Substitutions in an antibody Fv against a four-helix bundle copper-binding protein

The target was a four-helix bundle copper-binding protein from Niabella, possibly a single domain of it.

Target sequence: METFGNRMAELLNRCAAVCDHCAAACLKEKEVELLAACIEADMACAAVCRTTALLLELGIGEQNALLLCAEVCKHCADECNKHEHDHCRACTEICNECAVECGQSAVA

Starting Fv, numbered sequentially along each chain: VH: QVQLQESGPGLVKPSETLSLTCTVSGGSLKGFLWTWIRQPPGKGLEWIGYILVAVVDWYNPSLKSRVTISVDTSKSQFSLKLSSVTAADTAVYYCATTPGRRGYSSEVMGVWGHGTTVTVSS VL: DIQMTQSPSSVSASVGDRVTITCRASQGVSSKLAWYQQKPGKAPKLLIYAAGNLQSGVPSRFSGSGSGTDFTLTISSLQPEDFATYYCQQYTYFPLTFGQGTKVEIK

Predicted structure:
Amino acid sequence: METFGNRMAELLNRCAAVCDHCAAACLKEKEVELLAACIEADMACAAVCRTTALLLELGIGEQNALLLCAEVCKHCADECNKHEHDHCRACTEICNECAVECGQSAVA
Amino acid sequence: QVQLQESGPGLVKPSETLSLTCTVSGGSLKGFLWTWIRQPPGKGLEWIGYILVAVVDWYNPSLKSRVTISVDTSKSQFSLKLSSVTAADTAVYYCATTPGRRGYSSEVMGVWGHGTTVTVSS
Amino acid sequence: DIQMTQSPSSVSASVGDRVTITCRASQGVSSKLAWYQQKPGKAPKLLIYAAGNLQSGVPSRFSGSGSGTDFTLTISSLQPEDFATYYCQQYTYFPLTFGQGTKVEIK
Repeated sequence: METFGNRMAELLNRCAAVCDHCAAACLKEKEVELLAACIEADMACAAVCRTTALLLELGIGEQNALLLCAEVCKHCADECNKHEHDHCRACTEICNECAVECGQSAVA
Repeated sequence: QVQLQESGPGLVKPSETLSLTCTVSGGSLKGFLWTWIRQPPGKGLEWIGYILVAVVDWYNPSLKSRVTISVDTSKSQFSLKLSSVTAADTAVYYCATTPGRRGYSSEVMGVWGHGTTVTVSS
Repeated sequence: DIQMTQSPSSVSASVGDRVTITCRASQGVSSKLAWYQQKPGKAPKLLIYAAGNLQSGVPSRFSGSGSGTDFTLTISSLQPEDFATYYCQQYTYFPLTFGQGTKVEIK
């Protein structure tokens, strides 16, 4: 039986991993300079997702962490959505899901 | 039960701003996705955008430069403003929301208003 | 934007018939797909979410299946109240997009 916290931690860790993969894949593309904003957003999103997962486990600053995570994930999804690479589309999908879930959790 | 009702002018002149209000009764606004969807006459449904109160919002990119969704929690209302309208914006406008704040159905529109017809005409 | 294409555009059927409606996405949308029913002059009503999950209060004769790009809505035994237009909707990518609709008419 999964609790709410377990599902949230799993989502956050998946999102971080997808964002890291996207950043690395973007760096290998021919027109990498067009992906710079996407790469920065990926790096920020991965860091915030991991930090949020940790703070949820510690029971510290949970609401503020979730609000920040929702904002950063939305920004990342918006940046990745500008590109048609498979890794960008995967990142867009998970980051949109993460933004909604974090935002709904923050206000519950 | 949450109930939604759209209100606003039925006729708007070209180049003006369409302004609609959705009144929410029977529930809290926080945690739900407050959504506007429109349907041109005889045609399908178009998602305009939705907002998660005090967190983030999402808009259809085709409309993003012209659209604002806002929430007034003290009046239990959320609104749509669409600027610089043309005849192409003629449609039935629906407000809608998710059936709950959590779970697998929290991203789909399980509760809808009755719709309000907006005509853009000189 | 993800284009959702429904087939058929309309179907003429009798009470008791099995009706199947398909929805194809222009690219993979995983399982985040919903089905709505709309009767003339009324707002849409949610039937199915996450491709196959029946919304509370919806009769069990409605079922959904599929993943990725190809999805179906099935009405196992059509009832008089099921004559309506049906829409699929993906909610994996923004903007959220709907199929063009399938009208189910009485024969």

All structures and binding effects here are model predictions, and experiments might show otherwise.

With VH S106T, which added a branching methyl group in CDR-H3, the binder was predicted to hold the target less tightly than the starting design, the initial reference. Neither could be placed reliably on the target, so no contact explained the difference.

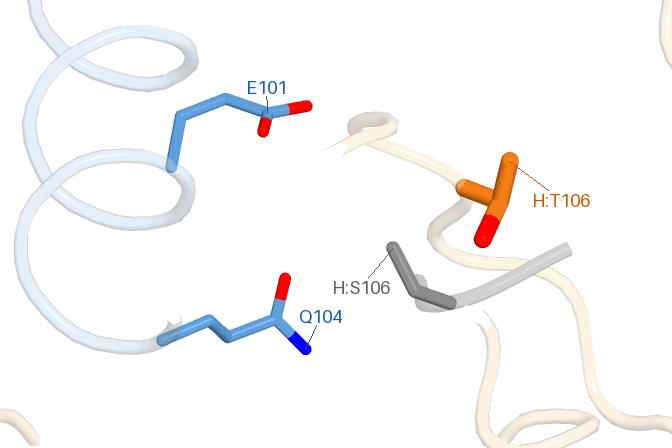
VH S106T near target E101 and Q104, with the old side chain in gray, the new one in orange and target residues in blue. Here and below, any dashes link polar atoms that lie close in one sampled model; the text counts only contacts that most of the models share.

In terms of predicted binding, VL Y93D made the binder inferior to the reference. It exchanged an aromatic ring in CDR-L3 for a short, negatively charged side chain, and the pose stayed uncertain.

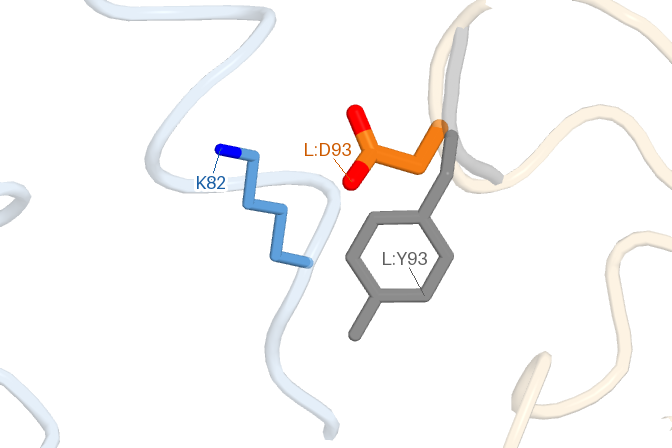
VL Y93D and target K82, with the reference overlaid on the mutant's pose.

The VH W58Q mutant was a weaker predicted binder than the reference. Glutamine offers far less hydrophobic surface than tryptophan, which may have mattered in CDR-H2, though there was no dependable pose to confirm it.

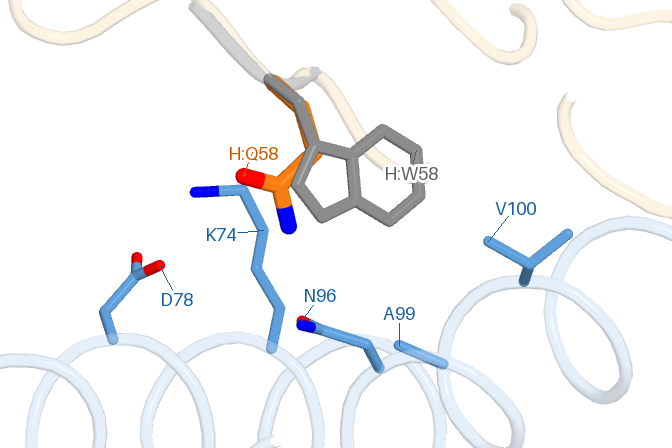
VH W58Q with target K74, D78, N96, A99 and V100.

Next came VH G31P in CDR-H1, which lowered the computed affinity. Proline restricts a backbone that glycine leaves flexible, but with the binding mode unresolved, strain in the loop was only a possible cause.

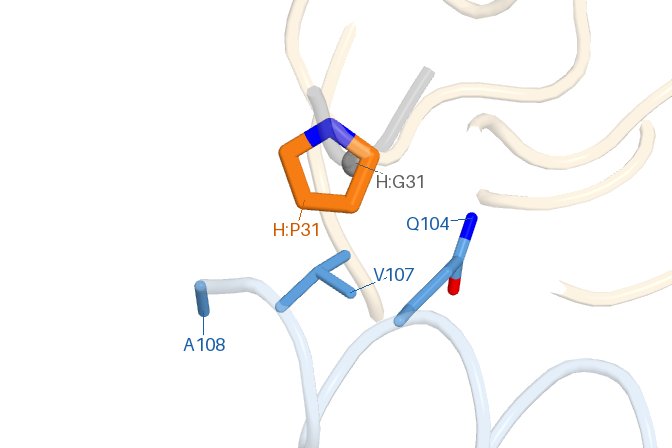
VH G31P with target Q104, V107 and A108.

When VH G103F, VL Y93S and VL F94M were made together, the binder was expected to bind worse. CDR-H3 gained an aromatic ring while CDR-L3 lost two. The mutant found no convincing placement, and the loss could not be assigned to any one substitution.

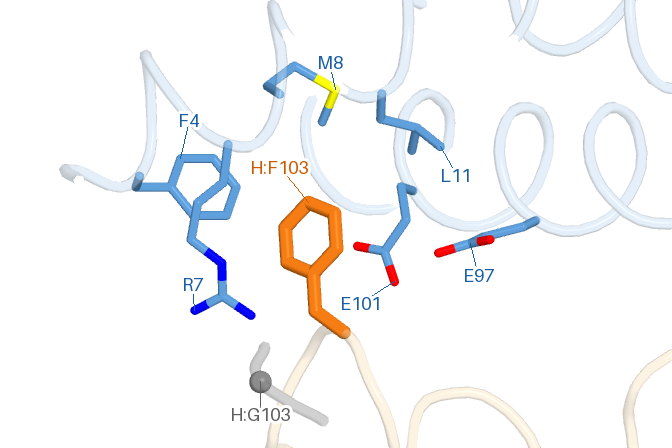
VH G103F near target F4, R7, M8, L11, E97 and E101, with the reference overlaid on the mutant's pose.

With VH A54W, VH R102F and VL S30K, the modelled binder appeared to bind less tightly. Bulky aromatics entered CDR-H2 and CDR-H3, and a positive charge entered CDR-L1. Their effects could not be separated, and the pose was again unreliable.

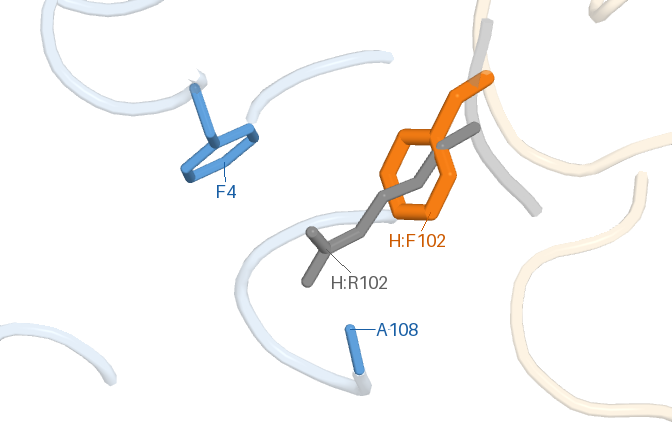
VH R102F with target F4 and A108.

For target binding, VH R102I alone left the binder inferior to the reference in the predictions. Like the preceding mutant, it replaced this CDR-H3 arginine with a hydrophobic residue. That suggested a use for the charge or its hydrogen bonds, although no trustworthy contacts were available to check.

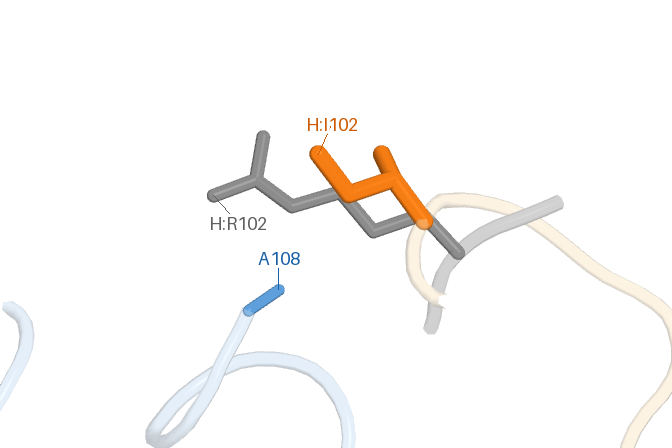
VH R102I and target A108, with the reference overlaid on the mutant's pose.

The VL Y93F mutant was a stronger predicted binder and became the reference. Removing only the hydroxyl gave a credible pose, in which the phenyl ring rested against target T92 and E93. Since aspartate had fared worse here, the position seemed to suit a nonpolar ring, which can cover the threonine methyl and the carbon stem of glutamate without burying a polar group.

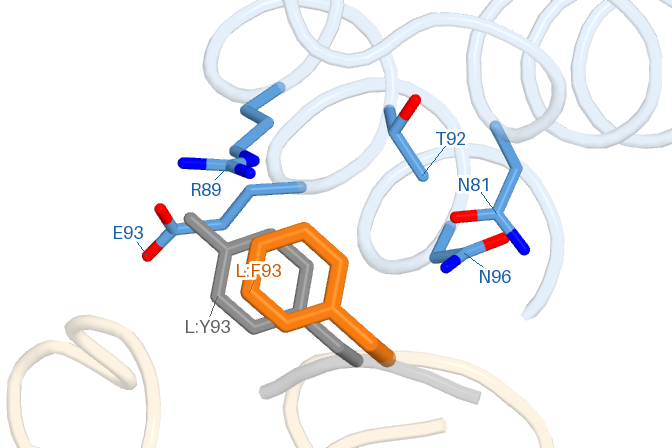
VL Y93F with target N81, R89, T92, E93 and N96.

VH V56L followed in CDR-H2. It raised the computed affinity greatly and was carried forward. Valine had packed against target K74, and leucine kept that contact while also reaching target A70. The longer side chain probably filled more of the helical surface formed by the small alanine and the aliphatic part of the lysine.

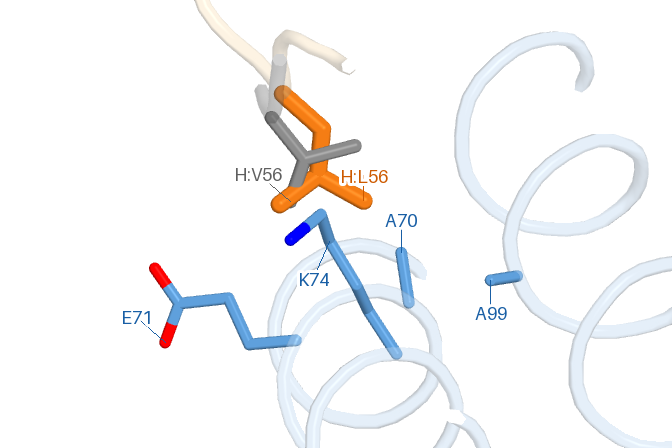
VH V56L with target A70, E71, K74 and A99.

Once VH T98N, E107L and M109A were made together in CDR-H3, the binder was predicted to bind far better, and this mutant became the reference. VH E107 had packed on target V100 but held its negative charge close to target E101. Leucine removed that pairing and made no lasting contact itself, while VH positions 98 and 109 had no persistent target contact before or after.

Elsewhere, VH L33 gained packing on target V100 and Q104, VH L56 reached target A99, and VL F93 lost its contact with target E93. Relief of charge repulsion and a resettling of the loops were both plausible causes, but no substitution was tested alone.

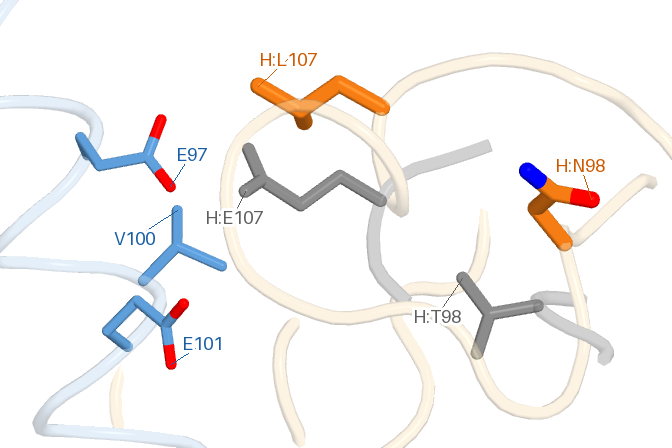
VH E107L and T98N with target E97, V100 and E101.

With VH Y104K, the binder appeared to bind far less tightly in the model. The tyrosine had lain across target E93, N96 and E97, hydrogen bonding to the E93 backbone and to N96, and through its own backbone to E97. Lysine kept no stable contact, although a positive charge might have seemed suited to those glutamates. VL K32 also shifted its salt bridge from target E93 to E97, and VH L33 lost target Q104. The site evidently needed the tyrosine's flat ring and hydrogen bonding more than another charge.

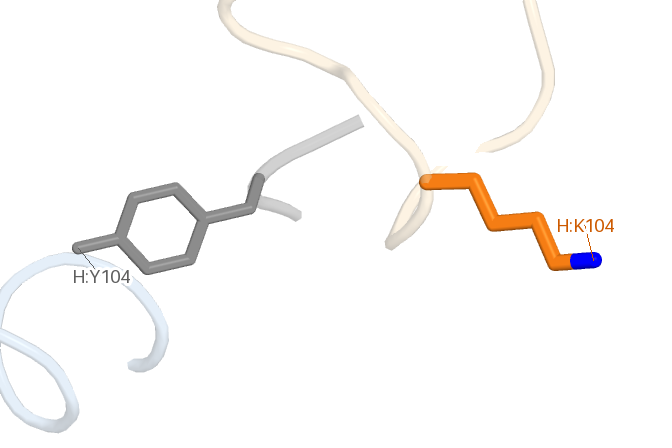
VH Y104K, with the reference overlaid on the mutant's pose and no target residue close enough to draw.

In predicted binding, VH G103A rendered the binder inferior to the reference. The glycine backbone had hydrogen bonded to target Q104, which alanine only grazed. The backbone bond from VH R101 to target Q104 also disappeared, as did the bond from VH R102 to the target E101 backbone and the packing of VH L33 on target Q104. Even a methyl group seemed enough to disturb this turn, consistent with the earlier loss in the mutant containing VH G103F.

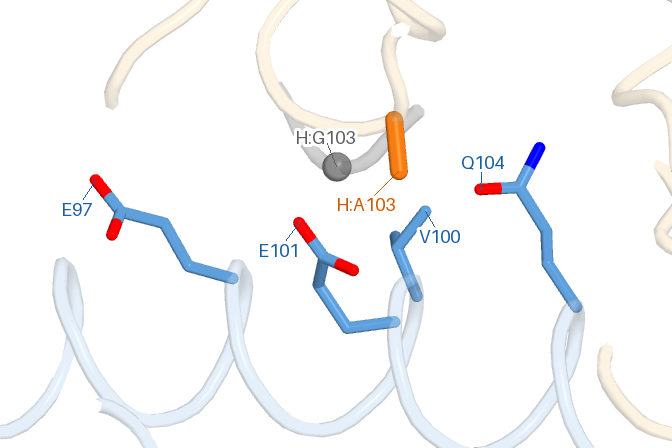
VH G103A with target E97, V100, E101 and Q104.

The VL F93H mutant was a much weaker predicted binder than the reference. Phenylalanine by then packed on target R89 and T92, and histidine retained only T92. Hydrogen bonds were also lost from the VL G28 backbone to target R89, from VH Y104 to target N96, and from the VH D57 backbone to target K74. The smaller, more polar ring probably seated the whole Fv less well, in keeping with phenylalanine's advantage over tyrosine and aspartate.

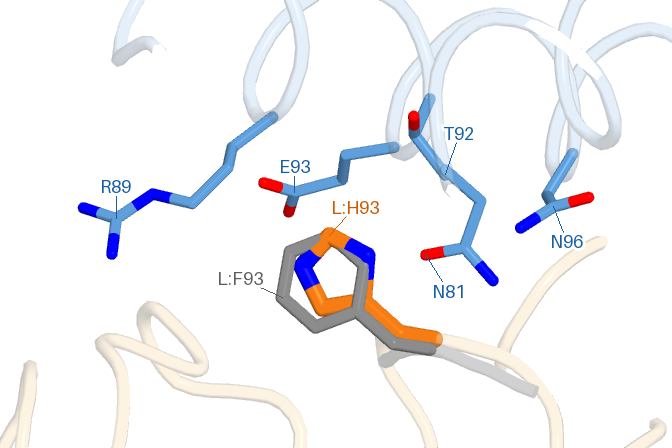
VL F93H with target N81, R89, T92, E93 and N96.

Then came VL S30P in CDR-L1, which neither raised nor lowered the computed affinity appreciably, so the reference was kept. Serine had hydrogen bonded to target E93, whereas proline only brushed it. That bond apparently contributed little, perhaps because VL K32 already paired with the same glutamate.

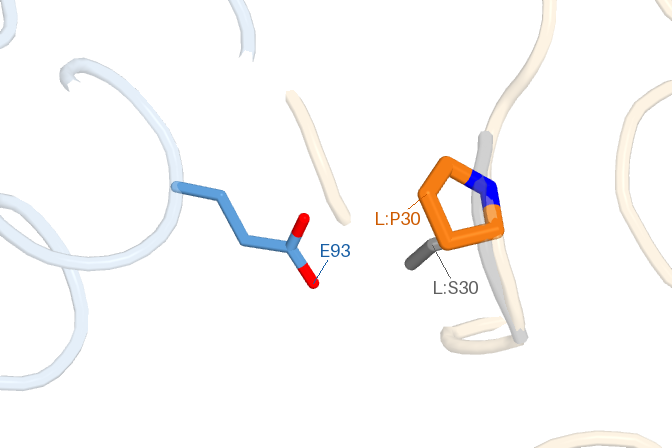
VL S30P with target E93.

When VH S106K was made, the binder was expected to bind far worse. Serine had only skimmed target V100 and Q104. Lysine packed on target Q104 and hydrogen bonded to it, but VH L33 and the VH R101 backbone lost their contacts with that residue, and VH R102 lost its bond to the target E101 backbone. The new contact apparently displaced more useful ones. Together with the threonine result, this suggested that the position needed to stay small.

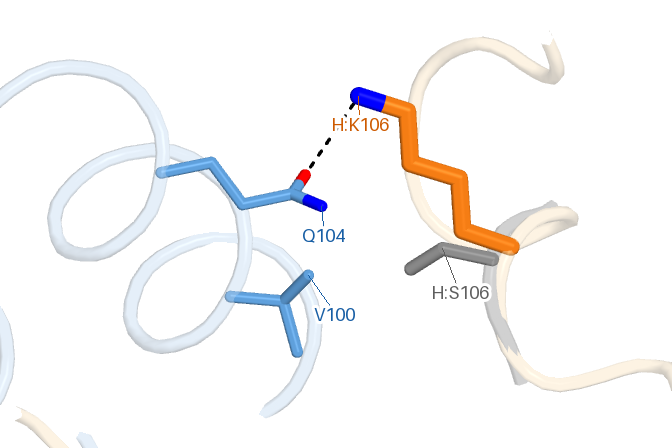
VH S106K with target V100 and Q104.

The best design overall carried VH V56L, T98N, E107L and M109A with VL Y93F. Its predicted binding was far better than that of the starting design, and its interface was modelled with confidence.

Final Fv: VH: QVQLQESGPGLVKPSETLSLTCTVSGGSLKGFLWTWIRQPPGKGLEWIGYILVAVLDWYNPSLKSRVTISVDTSKSQFSLKLSSVTAADTAVYYCATNPGRRGYSSLVAGVWGHGTTVTVSS VL: DIQMTQSPSSVSASVGDRVTITCRASQGVSSKLAWYQQKPGKAPKLLIYAAGNLQSGVPSRFSGSGSGTDFTLTISSLQPEDFATYYCQQYTFFPLTFGQGTKVEIK

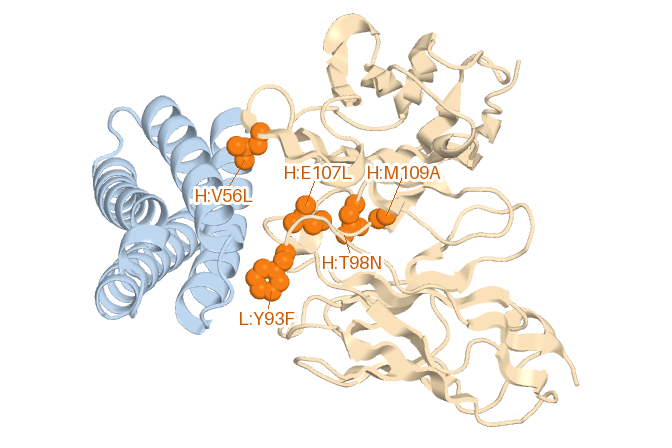
The final complex, with the target in pale blue, the binder in pale orange and side chains that differ from the start as orange spheres.

The predictions favored a binder that covered a largely helical face with well-fitted hydrophobic residues and anchored CDR-H3 through hydrogen bonds. Leucine at VH 56 suited target A70, K74 and A99, alongside VH W58 on target K74 and V100, and VH L33 on target V100 and Q104. In VL, position 93 did best with a nonpolar aromatic ring against target R89 and T92, while K32 supplied a salt bridge to target E93.

In CDR-H3, the favored residues were tyrosine at VH 104 across target E93, N96 and E97, and arginine at VH 102, which packed on target F4 and formed a salt bridge with target E101 despite lying near target R7. Glycine at VH 103 and serine at VH 106 appeared to leave room for the backbones of VH R101 and G103 to bond to target Q104, as the backbone of VH G31 also did.

The predictions argued against added bulk at VH 103 or 106, lysine in place of VH Y104, hydrophobic replacements for VH R102, and polar residues at VL 93. Less firmly, they disfavored proline at VH 31, glutamine at VH 58, and an acidic residue at VH 107 beside target E101.